A tyrosine on a loop of SufU, a bacterial zinc-dependent sulfurtransferase, sits just ahead of a helix carrying a threonine and an arginine. A 92-residue minibinder lies across this patch and neighbouring helices. All structures and effects described here are computed predictions, not measurements.

Target: MDSLRELYQEVILDHGKNPRNFTTPDNATNKALGNNPLCGDQLTVYLKVDSGFVEDVSFIGHGCAISIASASMMTEFIKGKSEDEIKQIFNKFHEMCTDEGIDKGSIEELEKLQVLSGVREYPTRVKCATLPWHTLLAALAGEKEVTTE

Starting binder, the first lead: GDDDDDDDEEEEEEEEEEAKRLNKQIEALAEEIERLLDEGDPAKLKEMNRLFDEAYQKLVQNPEPAQEVLEWFMSLMDRFFRFEDEIAEAAQ

## Mutant 1

L59K/D85S changes binder Leu59 (helix 2), which grazes target Leu13 and Lys17, and Asp85 (helix 3), which packs on target Tyr122 and hydrogen-bonds to Thr124. In this binder, the pair sharply reduces predicted binding. No reliable complex emerges; serine may be too short to replace aspartate, or lysine may be unwelcome beside Lys17.

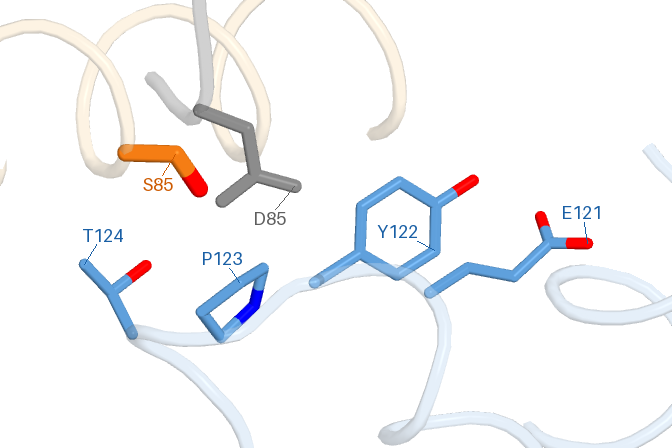
D85S near target Tyr122 and Thr124, with the old side chain gray, the new one orange and target residues blue. Dashes in these pictures mark polar contacts in a single prediction; the discussion ignores those that don't recur across predictions.

## Mutant 2

N62R/F81H replaces binder loop residue Asn62, whose backbone hydrogen bond involves target Lys17, and Phe81 (helix 3), which rests against target Ile66, Tyr122 and Arg125. The variant is predicted to bind far less strongly. Its placement is uncertain, but smaller, polar histidine may suit Phe81's niche poorly.

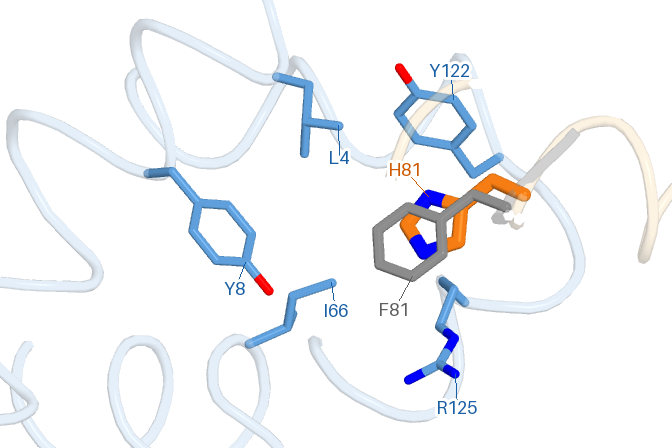
F81H, overlaid on the earlier pose, with target Ile66, Tyr122 and Arg125.

## Mutant 3

N49D/D85Y alters Asn49 (helix 2), hydrogen-bonded to target Arg125, and Asp85, the partner of target Thr124. Against the current lead, it loses heavily on predicted affinity. Asp49 gains a salt bridge to Arg125, but Tyr85 merely leans on target Pro123 and Thr124. The lost hydrogen bonds may outweigh the new charge pair.

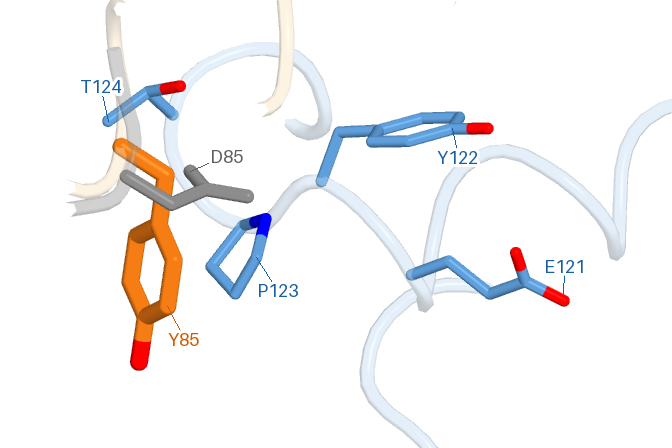
D85Y with target Tyr122, Pro123 and Thr124.

## Mutant 4

M77F/E84Y changes two helix 3 residues: Met77 touches target Tyr8, while Glu84 touches target Thr124 and forms a salt bridge with Arg125. These substitutions are expected to make binding much worse. Phe77 adds target Leu4, and Tyr84 turns to target Leu38. Neither contact seems to repay the missing salt bridge.

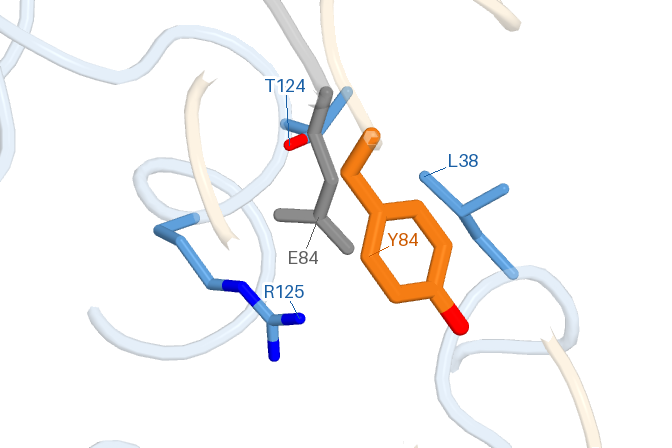
E84Y with target Leu38, Thr124 and Arg125.

## Mutant 5

L59I/F80L involves Leu59, at the fringe of target Leu13 and Lys17, and Phe80 (helix 3), which brushes target Arg125. Per the model, recognition probably stays about the same. Ile59 remains marginal and Leu80 has no stable partner, suggesting that both positions tolerate conservative swaps. The lead stays.

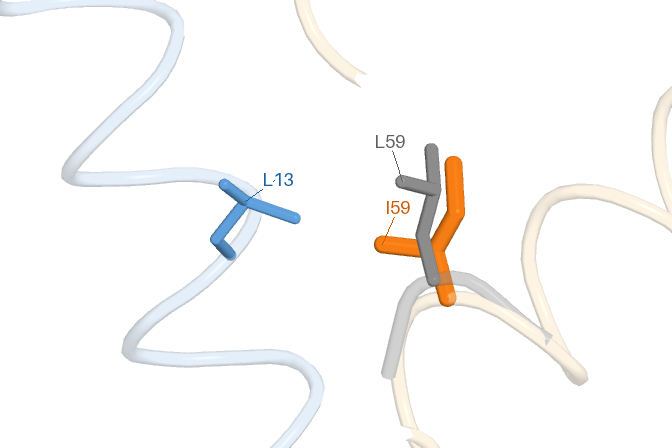
L59I beside target Leu13.

## Mutant 6

F73L/E84Q changes Phe73 (helix 3), which has no lasting target contact, and Glu84, paired with target Arg125. In this binder, predicted binding falls steeply. Gln84 still hydrogen-bonds to Arg125, but binder Asn49 no longer does. The charge probably matters, although Leu73 could also disturb the binder's own packing.

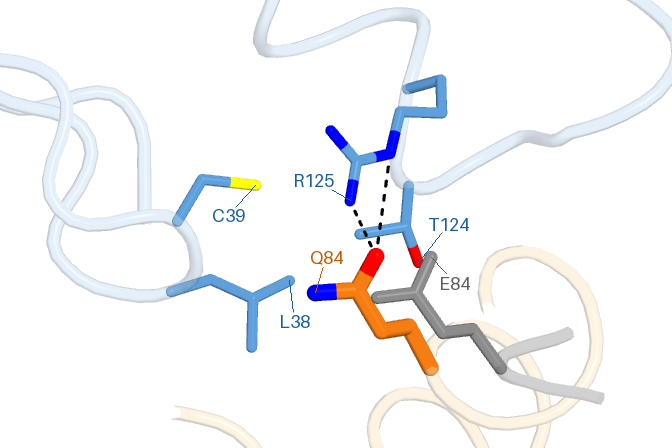
E84Q with target Thr124 and Arg125.

## Mutant 7

L70V/M74I changes helix 3, where Leu70 meets target Leu13 and Met74 meets target Tyr8 and Gln9. The variant is expected to bind about as strongly. Both new side chains settle on Gln9, apparently an adequate exchange, and neither is kept.

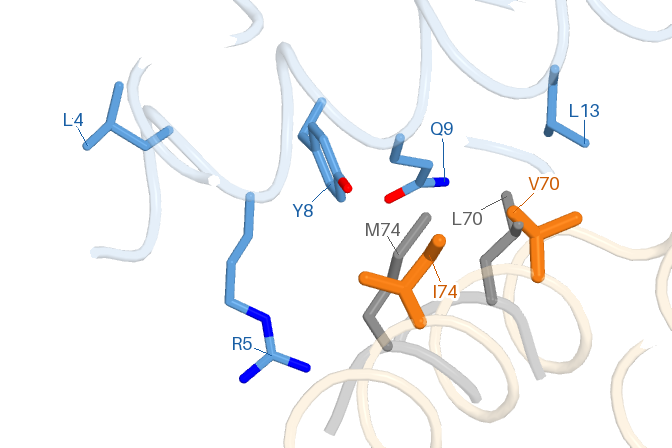
L70V/M74I with target Tyr8, Gln9 and Leu13.

## Mutant 8

M77S/F81Q replaces Met77, against target Tyr8, and Phe81, against target Ile66, Tyr122 and Arg125. Predicted affinity falls far below the current lead's. The model finds no convincing arrangement, plausibly because two polar side chains strip away much of helix 3's hydrophobic face.

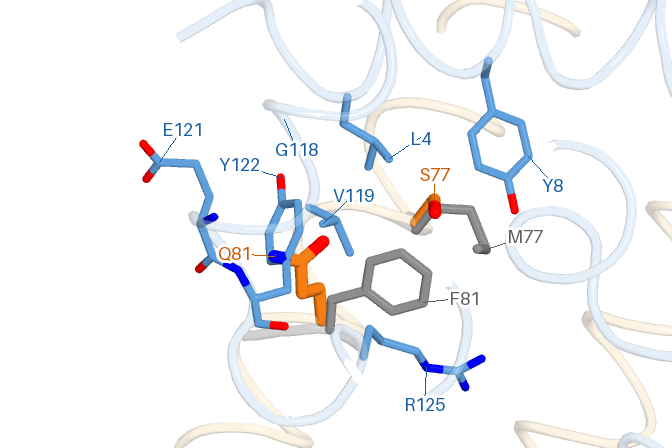
M77S/F81Q, overlaid on the earlier pose, with target Tyr8, Tyr122 and Arg125.

## Mutant 9

V60A/E71I alters Val60 (helix 2), lying on target Gly16 and Lys17, and Glu71 (helix 3), which skims target Gln9. The pair is expected to make binding much worse. Ala60 touches target Leu13 instead, Ile71 only grazes target Met1, and binder Asn62 loses its backbone bond. Alanine may be too small to seat this end of the helix.

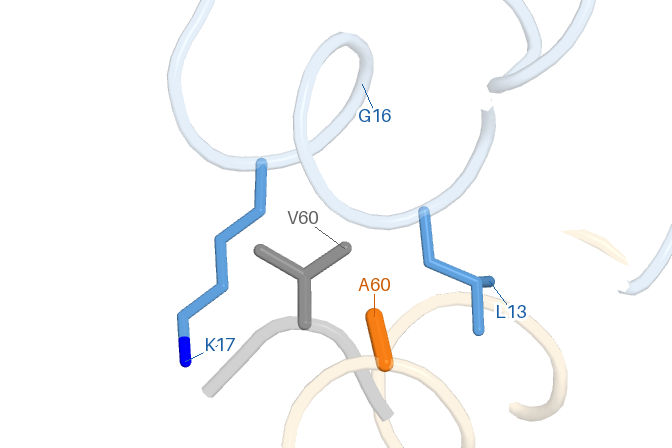
V60A with target Leu13, Gly16 and Lys17.

## Mutant 10

D78E/F81L changes Asp78 (helix 3), which touches and hydrogen-bonds to target Tyr122, and Phe81, against target Ile66, Tyr122 and Arg125. Per the model, this probably impairs recognition. Both new residues reach target Leu4, but Glu78 leaves Tyr122 and Leu81 leaves Ile66. Shape seems to matter even when charge and hydrophobicity are preserved.

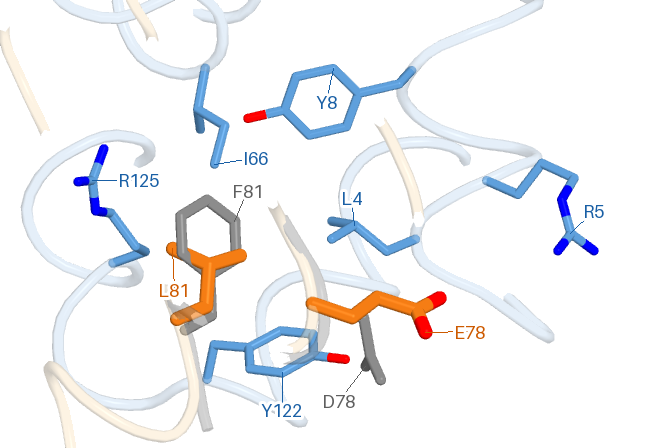
D78E/F81L with target Leu4, Ile66 and Tyr122.

## Mutant 11

N62E/P63R rewrites the binder loop, where Asn62 makes a backbone hydrogen bond with target Lys17 and Pro63 lightly touches it. In this binder, the change greatly reduces predicted binding. The binder shifts, and neither new residue holds the target. Removing proline may loosen the loop.

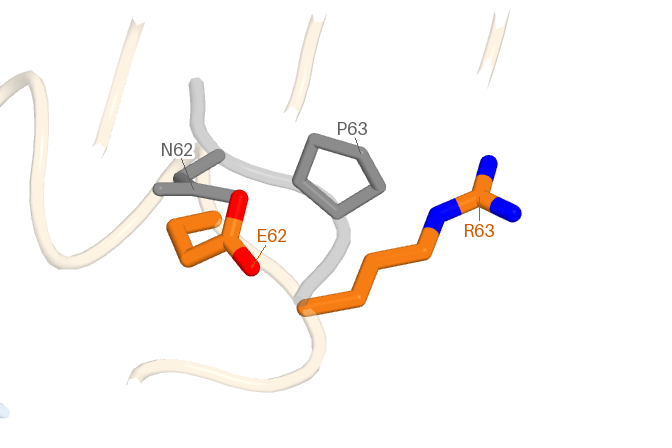
N62E/P63R, with the old binder overlaid on the new pose and no target residue near enough to draw.

## Mutant 12

D53N/M74F changes Asp53 (helix 2), just within reach of target Cys64, and Met74, on target Tyr8 and Gln9. The variant is predicted to bind more strongly, and becomes the current lead. Asn53 packs against Cys64, while Phe74 spans Gln9 and target Leu13. A neutral neighbour for the cysteine and a broad ring on the helix could each contribute.

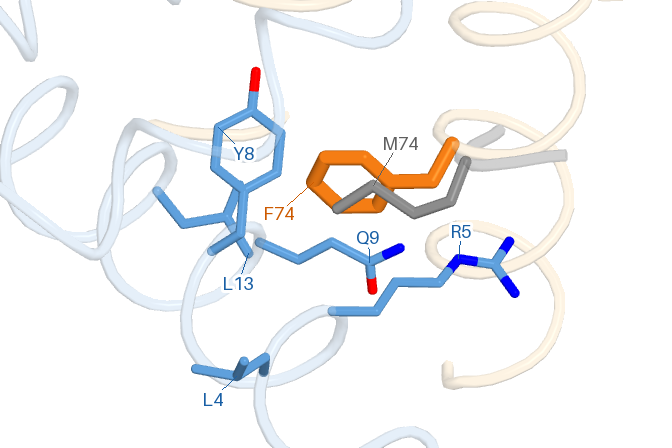
M74F with target Tyr8, Gln9 and Leu13.

## Mutant 13

L70I/F81Y alters Leu70, on target Leu13, and Phe81, on target Ile66, Tyr122 and Arg125. Against the current lead, it wins on predicted affinity and is carried forward. Both residues keep their partners, binder Met77 gains Ile66, and binder Asp78 no longer crowds the like-charged target Glu121. The benefit may come from this subtle resettling.

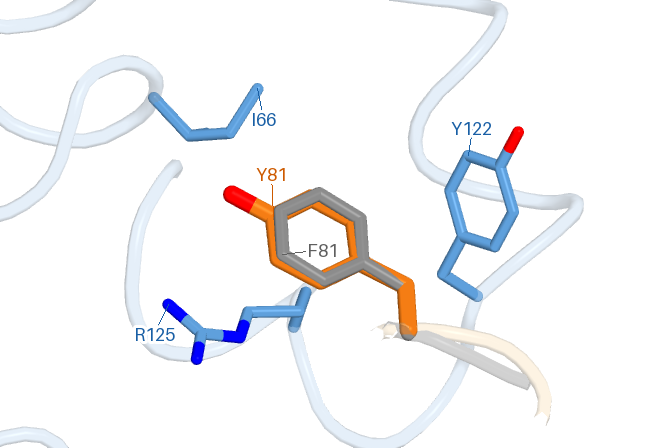
F81Y with target Ile66, Tyr122 and Arg125.

## Mutant 14

N49D/F80P changes Asn49, now hydrogen-bonded to target Arg125 and the Cys39 backbone, and Phe80, which brushes Arg125. Binding is expected to be much worse. The binder moves: Asp49 only touches Cys39, Pro80 meets target Tyr122, and binder Tyr81 loses Tyr122 and Ile66. Proline probably distorts helix 3, and aspartate lacks asparagine's donor group.

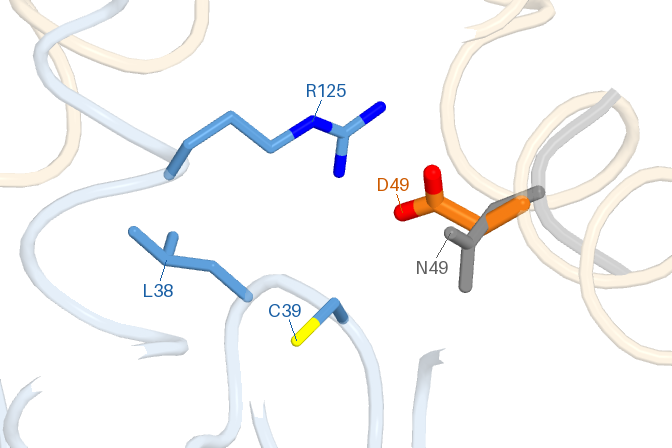
N49D with target Leu38, Cys39 and Arg125.

## Mutant 15

V60A/D85N changes Val60, on target Gly16 and Lys17, and Asp85, which engages target Tyr122 and Thr124. Per the model, recognition probably suffers. Ala60 retains only Gly16, while Asn85 keeps its bonds and adds one to the target Glu121 backbone. Lost packing at position 60 or lost charge at 85 could be responsible.

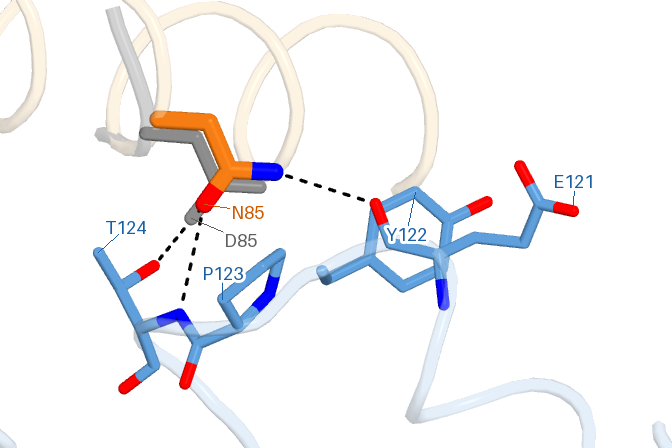
D85N with target Glu121, Tyr122 and Thr124.

## Mutant 16

R82I/E84L replaces Arg82 (helix 3), resting on target Tyr122, and Glu84, the salt-bridge partner of target Arg125. In this binder, predicted binding drops sharply. Ile82 keeps Tyr122 and Leu84 touches target Leu38 and Thr124. Binder Asp78 abandons Tyr122 for target Arg5 and Arg125, which apparently cannot make up for losing Glu84.

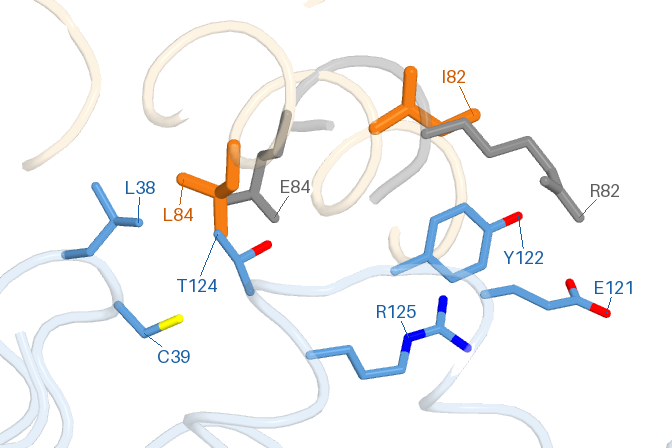
R82I/E84L with target Leu38, Tyr122, Thr124 and Arg125.

## Mutant 17

F74L/R82M changes Phe74, now covering target Gln9, Ile12 and Leu13, and Arg82, on target Tyr122. The variant is predicted to bind far less strongly. Met82 keeps Tyr122, but Leu74 reaches only target Tyr8, and binder Ile70 and Met77 lose their partners. The ring may organize this patch, though arginine's loss could also count.

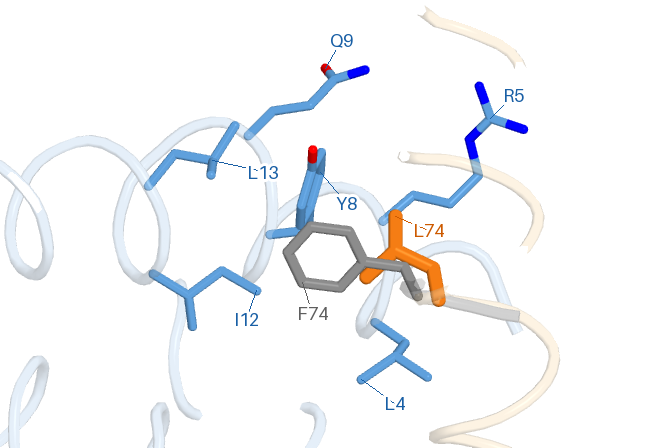
F74L with target Tyr8, Gln9, Ile12 and Leu13.

## What the target wants

The best design is mutant 13, carrying D53N/L70I/M74F/F81Y: GDDDDDDDEEEEEEEEEEAKRLNKQIEALAEEIERLLDEGDPAKLKEMNRLFNEAYQKLVQNPEPAQEVIEWFFSLMDRFYRFEDEIAEAAQ

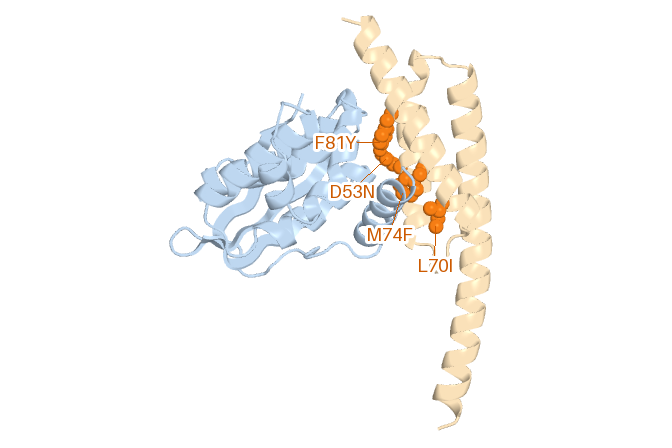
The final complex, with the target pale blue, the binder pale orange and side chains changed from the start as orange spheres.

Substitutions came in pairs, so individual preferences remain inferences. The predictions favor a hydrophobic face on binder helix 3: Tyr81 or a similar large ring against target Ile66, Tyr122 and Arg125, Met77 beside Ile66, and Phe74 with Ile70 over target Leu13. On helix 2, binder Tyr56 and Val60 cover target Gly16, with neutral Asn53 near target Cys64.

They also favor precise polar partners: binder Asp78 and Arg82 at target Tyr122, Asp85 at Thr124, Glu84 and neutral Asn49 at Arg125, and an intact Asn62 loop at Lys17. Binder positions 59 and 80 appear to accept conservative changes. The things to avoid are removing the acids at 84 and 85, shrinking 60 or 81, and putting proline in helix 3.